The starting design is a 63-residue minibinder that lays its first two helices against strands and loops of the glycine cleavage system H protein from Chromobacterium violaceum.

Target sequence: MSNIPAELKYVDSHEWLRLEADGSVTVGITAHAQELLGDIVFVELPKVGASLAKDEQAGVVESVKAASDVYCPIAGEVLAVNEELEGEPELANSDPYGDGWFFKIKPANAADLNGLMDAAAYAKEIGA

Starting binder: SVRREVKLAFRAFRKTGYDESARLEIILLYAGYLKSKGKERKYYEREIYKFFNKHRNLIKLVQ

A model of the two together, with the target as the first chain:
């Protein structure tokens, strides 16, 4: 079964979101997503300062198997991107919830997280 | 830079419904580039630029 940390929020396109102590939101792809993709060799991340609408495409992942879009599940402004991931894309495979994070936003409305799946709901979504 | 050129290649392949053989070629070259250092990294960098020259007409379509 895929690892699904209890403290995160999830969406059916397989992004995870973590609300940080400073009010920012970190976004990445789930362990399930990287299992489906296989070895990740390239990521395209959003521009710092970009305003993203709910469910707007924020980036792309290229794996040996496929290309997949990465979405921003809630509206926000991009505060940071994971530059280590650009030089070492396999971090998304080996540490998807830690060093494999993709980007960080200032959410337009932090309460938007409340509408997303919790870990139990996401586990049901992926048949775990 | 190598990363910028590779990004453009992937965009071209996504846009054009690209040849999977060419996509696999750049995947293998770029993976080798990221894992290598010194002379080996320069080898991969040269091979990546050869790839771009071979496919330059396709890649130009997305610019």

The structures and binding effects here are computed estimates, not laboratory measurements.

The binder's Arg3, Val6, Lys7, Phe10 and Tyr30 surround target Phe42. Its Arg3, Arg11, Arg14 and Arg23 pair with target glutamates, while Ile27 and Leu34 add nonpolar contacts. Each mutant is compared with the parent sequence, the best design so far. Residues below belong to the binder unless marked as the target's.

How does the Val6→Ile, Arg14→Glu mutant fare against the target? It is predicted to fare far worse, with no reliable placement. In the parent's first helix, Val6 touches target Phe42, and Arg14 forms salt bridges with target Glu44 and Glu62. Putting a negative charge beside those acids probably causes repulsion, though the bulkier isoleucine may contribute.

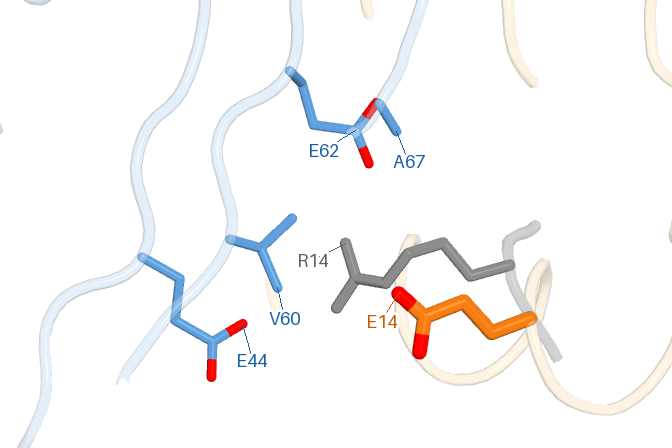
Arg14→Glu beside target Glu44, Val60, Glu62 and Ala67, with the old side chain gray, the new one orange and target residues blue. The close-ups each come from a single predicted structure, whose polar contacts are dashed; a bond that most other predictions lack is treated as absent in the text.

Is the Lys7→Trp, Arg11→Tyr, Arg14→Ile mutant a stronger or weaker binder? A much weaker one, by prediction, and its position is uncertain. All three original side chains reach target Glu44, the arginines through salt bridges. Their uncharged replacements presumably leave this acidic patch without a partner.

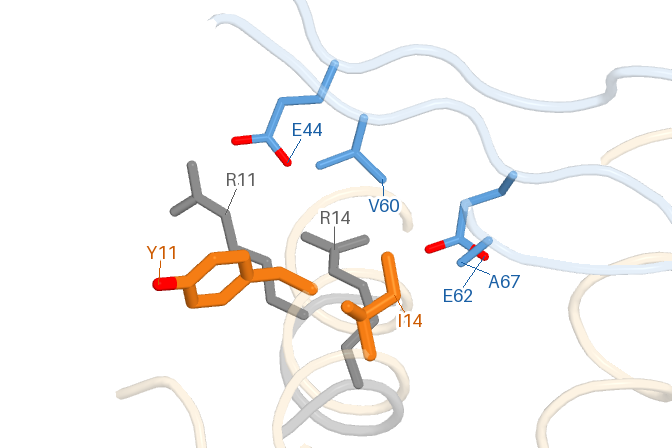
Arg14→Ile and Arg11→Tyr, overlaid on the parent's pose, with target Glu44, Val60, Glu62 and Ala67.

How would Arg3→His, Phe10→His and Arg14→His change engagement with the target? They are expected to weaken it greatly, leaving no dependable pose. Arg3 pairs with target Glu86, and Phe10 lies against target Phe42 and Glu62. Histidine is shorter than arginine, mostly uncharged and more polar than phenylalanine, so it may replace neither these contacts nor Arg14's salt bridges.

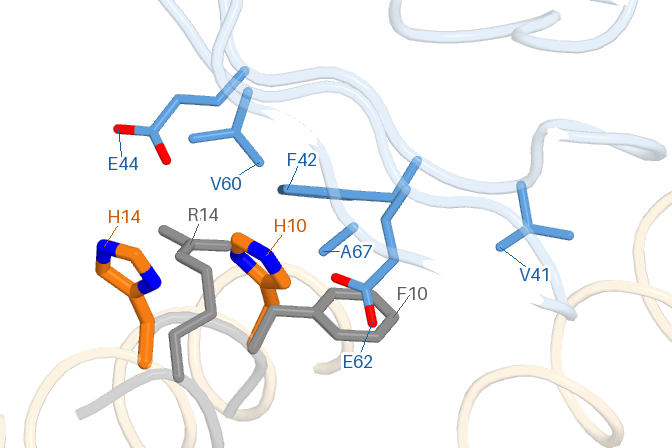
Phe10→His and Arg14→His near target Phe42, Glu44 and Glu62.

Do Lys7→Arg, Glu20→Arg and Tyr30→Phe improve or worsen binding? They worsen predicted binding sharply. Arg7 still touches target Phe42 and Glu44, Phe30 still touches target Phe42, and position 20 has no lasting contact either way. Ile27 loses target Val64, while Arg23 gains a hydrogen bond to that residue's backbone and Leu34 reaches target Gly87. These small shifts do not explain so large a drop.

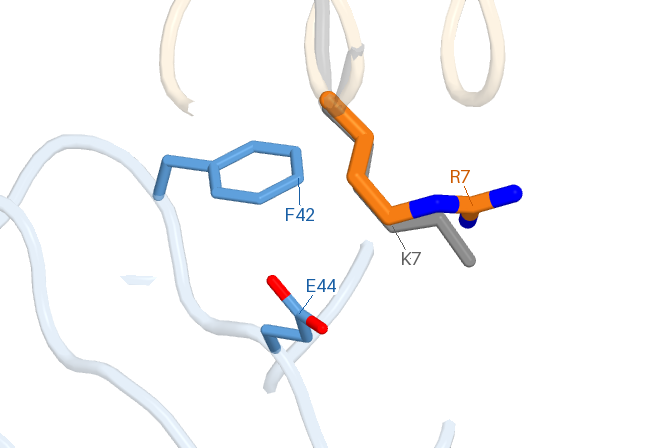
Lys7→Arg beside target Phe42 and Glu44.

How does the Arg3→Tyr, Phe10→His, Arg11→Asn mutant compare with the parent sequence? It fares far worse in the model, which cannot place it with confidence. It removes the charges that pair with target Glu86 and Glu44 and puts a polar ring beside target Phe42. The loss cannot be assigned to any single substitution.

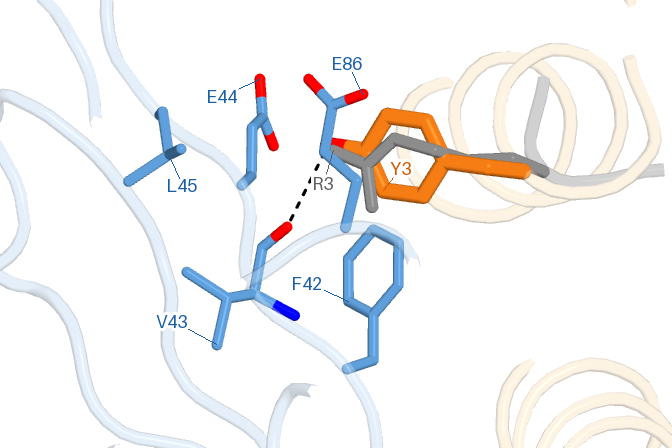
Arg3→Tyr with target Phe42, Val43 and Glu86.

Which describes the Phe10→Tyr, Tyr30→Phe mutant, a stronger binder or a weaker one? A far weaker one is predicted, with no settled pose. Both original rings rest against target Phe42, and the pair of substitutions merely moves a hydroxyl from one to the other. Position 10 may lack room for it, or position 30 may need it, since the earlier Phe30 mutant also ranks poorly.

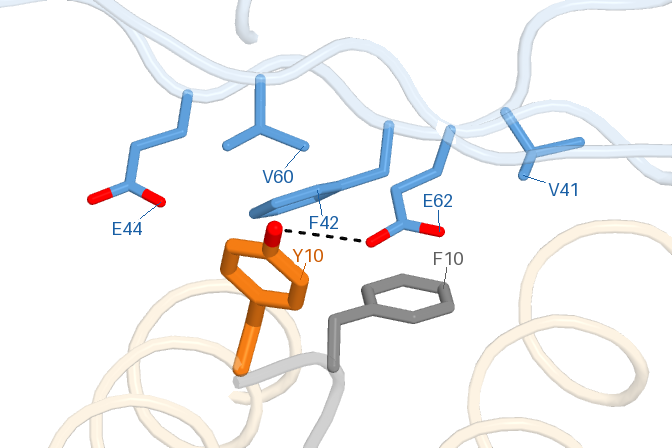
Phe10→Tyr near target Val41, Phe42, Glu44 and Glu62.

What would Arg23→Asn and Tyr30→Gln do to engagement? They weaken modelled engagement severely, and no clear binding mode emerges. From the second helix, Arg23 pairs with target Glu62 and hydrogen-bonds to the backbone of target Ser63 and Ala66. Asparagine likely lacks the reach and charge for this, while glutamine removes a ring from beside target Phe42.

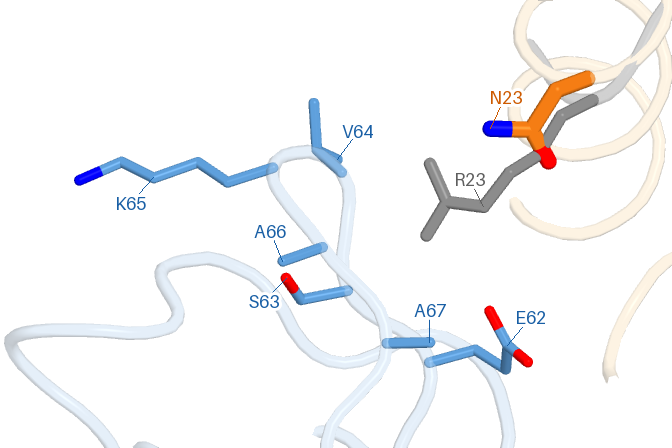
Arg23→Asn, overlaid on the parent's pose, with target Glu62, Ser63 and Ala66.

Is binding improved or worsened by Tyr18→Glu, Arg23→Asn and Ile27→Val? It is predicted to be much worse, without a trustworthy pose. Tyr18, in a loop, makes no persistent contact, but glutamate there adds negative charge near an acidic surface. Arg23's salt bridge is again removed, and valine offers less bulk where Ile27 meets target Val41 and Val64. Each could play a part.

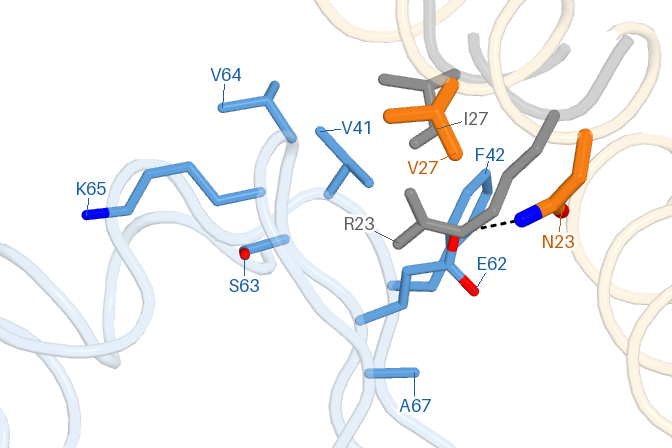
Ile27→Val and Arg23→Asn near target Val41, Glu62, Ser63 and Val64.

How well does the Arg3→Asn, Val6→Thr mutant do? It does far worse in the prediction, and its placement is unresolved. Both original residues help cover target Phe42, and Arg3 also hydrogen-bonds to the backbone of target Val43. Small polar side chains probably suit that exposed aromatic ring poorly.

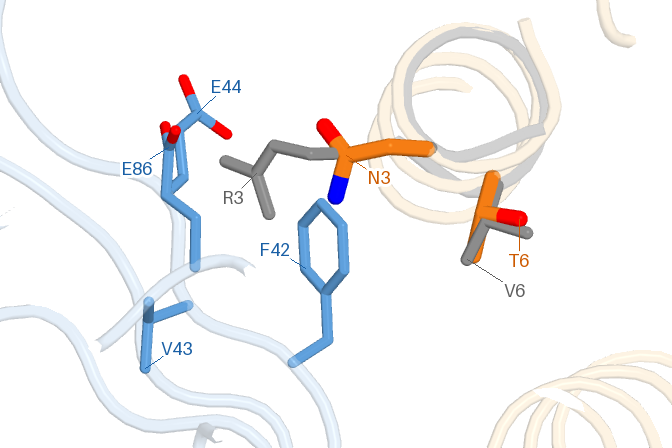
Arg3→Asn and Val6→Thr with target Phe42, Val43 and Glu86.

Is the Arg3→Lys, Lys7→Glu, Leu24→Trp mutant stronger or weaker than the parent sequence? Its expected binding is far weaker, and the model finds no convincing pose. Lysine keeps position 3 positive, but Glu7 would bring an acid up to target Glu44, a plausible source of repulsion. Tryptophan also adds bulk where Leu24 only grazes target Val64.

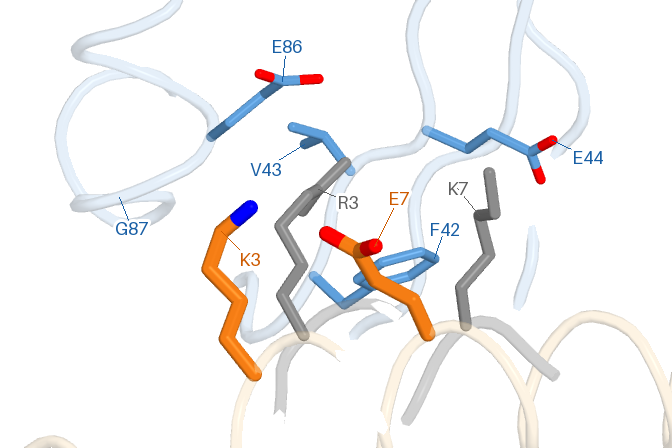
Arg3→Lys and Lys7→Glu near target Phe42, Glu44 and Glu86.

How would Arg3→Tyr and Ala31→Arg alter engagement? They strengthen predicted engagement, and this mutant becomes the parent sequence. Tyr3 gives up the salt bridge to target Glu86 but still touches it and target Phe42, and keeps the hydrogen bond to the backbone of target Val43. Where Ala31 hardly reaches target Val41, Arg31 lies against it and pairs with target Asp39.

Elsewhere, Tyr30 gains a hydrogen bond to the backbone of target Glu86, and Ile27 reaches target Glu62. Arg23's backbone hydrogen bond moves from target Ala66 to Val64, and Arg14 loses target Ala67. The new salt bridge is a plausible source of the gain, though neither substitution is tested alone. Tyr3 is evidently acceptable here, suggesting that the earlier Tyr3 mutant suffers from its other substitutions.

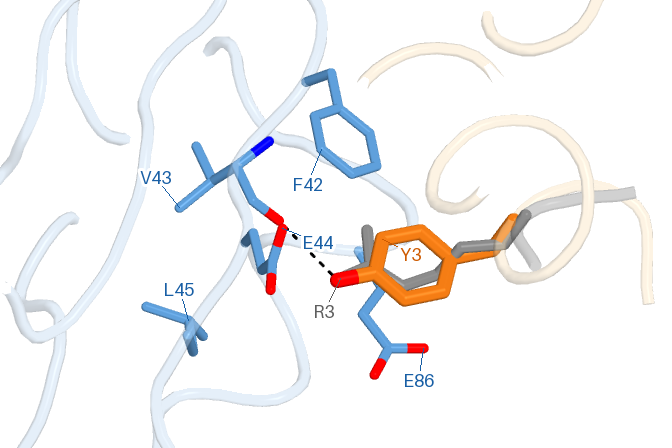
Arg3→Tyr beside target Phe42, Val43, Leu45 and Glu86.

Do Ala9→Ile, Ile27→Leu and Leu34→Asn help or hurt binding? They improve computed binding, and all three pass into the parent sequence. Position 9 has no regular target contact before or after. Leu27 keeps target Val41 and Glu62 but loses Val64, and Asn34 keeps target Gly87 but loses Pro89. Tyr18 now settles against target Glu62. That contact may help, as might leucine's greater preference for helices, but the cause is unclear.

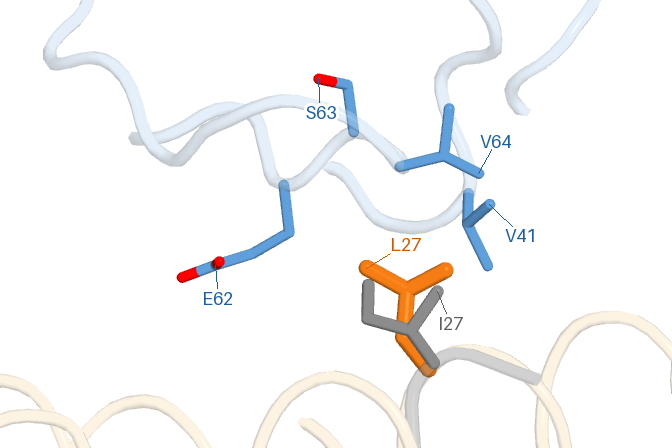
Ile27→Leu with target Val41, Glu62, Ser63 and Val64.

How does the Lys7→Tyr, Phe10→Leu, Arg14→Leu mutant fare? Far worse, the model predicts, and it has no well-defined pose. Lys7 and Phe10 flank target Phe42, while Arg14 bridges target Glu44 and Glu62. Nonpolar bulk probably cannot replace those charge pairs, and leucine lacks Phe10's flat ring.

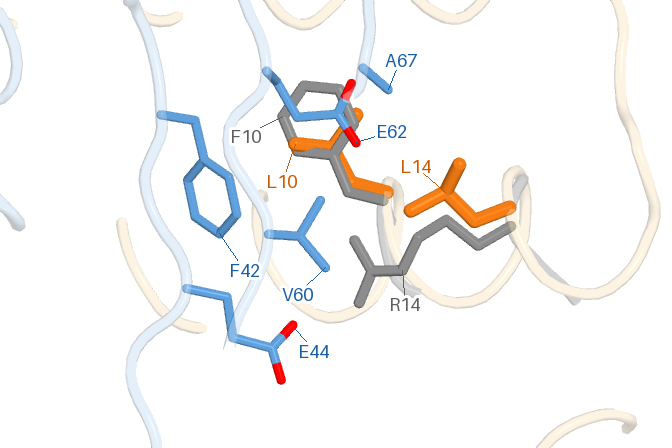
Arg14→Leu and Phe10→Leu, overlaid on the parent's pose, with target Phe42, Glu44 and Glu62.

Does the Val6→Ala, Arg31→Ala mutant make a stronger binder or a weaker one? A weaker one, according to the prediction. Ala6 still touches target Phe42 and Ala31 still touches target Val41, but the salt bridge to target Asp39 disappears, as does Tyr18's contact with target Glu62. This fits a useful role for Arg31, although the smaller residue at position 6 could share the blame.

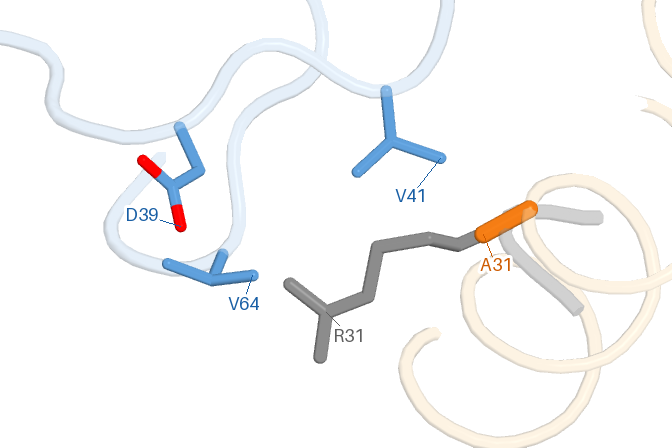
Arg31→Ala near target Asp39, Val41 and Val64.

How is engagement affected by Tyr3→Met, Phe10→His and Arg23→Met? It is expected to weaken greatly, with no credible docking position. The substitutions take Tyr3 and Phe10 away from target Phe42 and remove Arg23's charge from target Glu62. Methionine is long and flexible, but its side chain cannot form a salt bridge or donate hydrogen bonds, which may matter here.

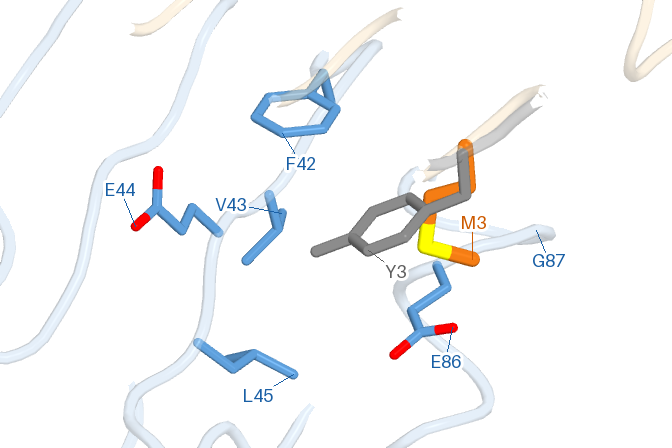
Tyr3→Met, overlaid on the parent's pose, with target Phe42, Val43 and Glu86.

Do Val6→Gly and Arg11→Lys improve binding or worsen it? They worsen it in the model. Gly6 only brushes target Phe42, and Lys11, though positive, does not keep the salt bridge to target Glu44. Tyr18 loses its hold on target Glu62. Tyr3 trades its hydrogen bond to target Val43 for bonds to target Leu45 and Glu86, and Asn34 bonds to the backbone of target Val41. These gains apparently fail to compensate, and glycine may also loosen the helix.

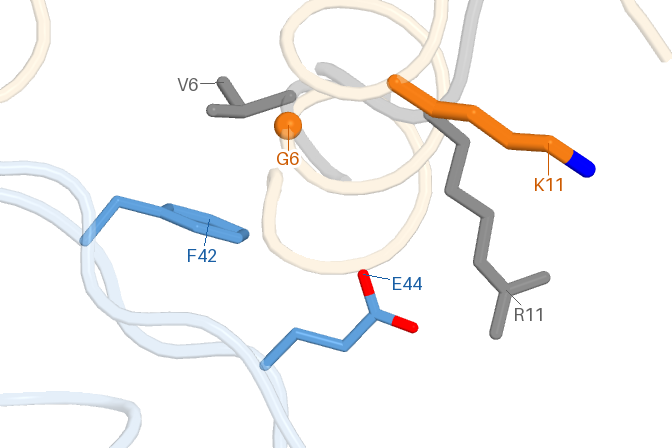
Val6→Gly and Arg11→Lys beside target Phe42 and Glu44.

How does the Ser36→Thr, Asn57→Asp mutant compare? It is predicted to fare about equally, so the parent sequence stays. Neither position 36, in a loop, nor position 57, in the third helix, has a sustained target contact before or after, which probably explains the lack of effect.

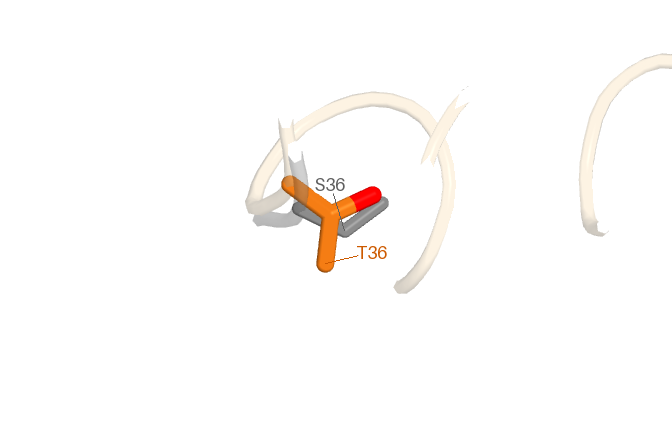
Ser36→Thr, with no target residue near enough to be drawn.

The best design overall carries Arg3→Tyr, Ala9→Ile, Ile27→Leu, Ala31→Arg and Leu34→Asn. It is predicted to bind far better than the starting design, with a confidently modelled interface.

Final binder: SVYREVKLIFRAFRKTGYDESARLEILLLYRGYNKSKGKERKYYEREIYKFFNKHRNLIKLVQ

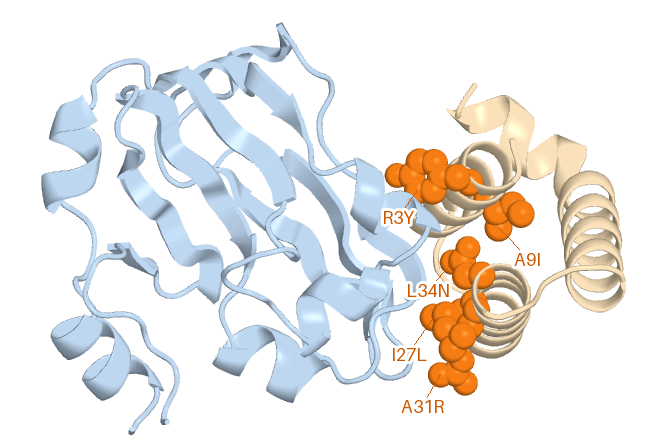
The final complex, with the target pale blue, the binder pale orange and side chains that differ from the start as orange spheres.

The predictions favor a binder that covers target Phe42 with aromatic and nonpolar side chains and meets the surrounding acids with arginines. Tyr3, Val6, Phe10, Tyr30 and the stem of Lys7 provide the cover, while Leu27 lies against target Val41. Arg11 and Arg14 pair with target Glu44, Arg14 and Arg23 with target Glu62, and Arg31 with target Asp39. Tyr18 adds a hydrogen bond to target Glu62, and the tyrosines at positions 3 and 30 bond to the target's backbone.

The predictions disfavor acids at positions 7 and 14, loss of those arginines, and smaller or more polar residues at positions 6 and 10. Even conservative swaps at positions 10, 11 and 30 appear only in poorer mutants, whereas positions 36 and 57 seem tolerant. Because every mutant combines substitutions, these preferences are inferences from the overall pattern.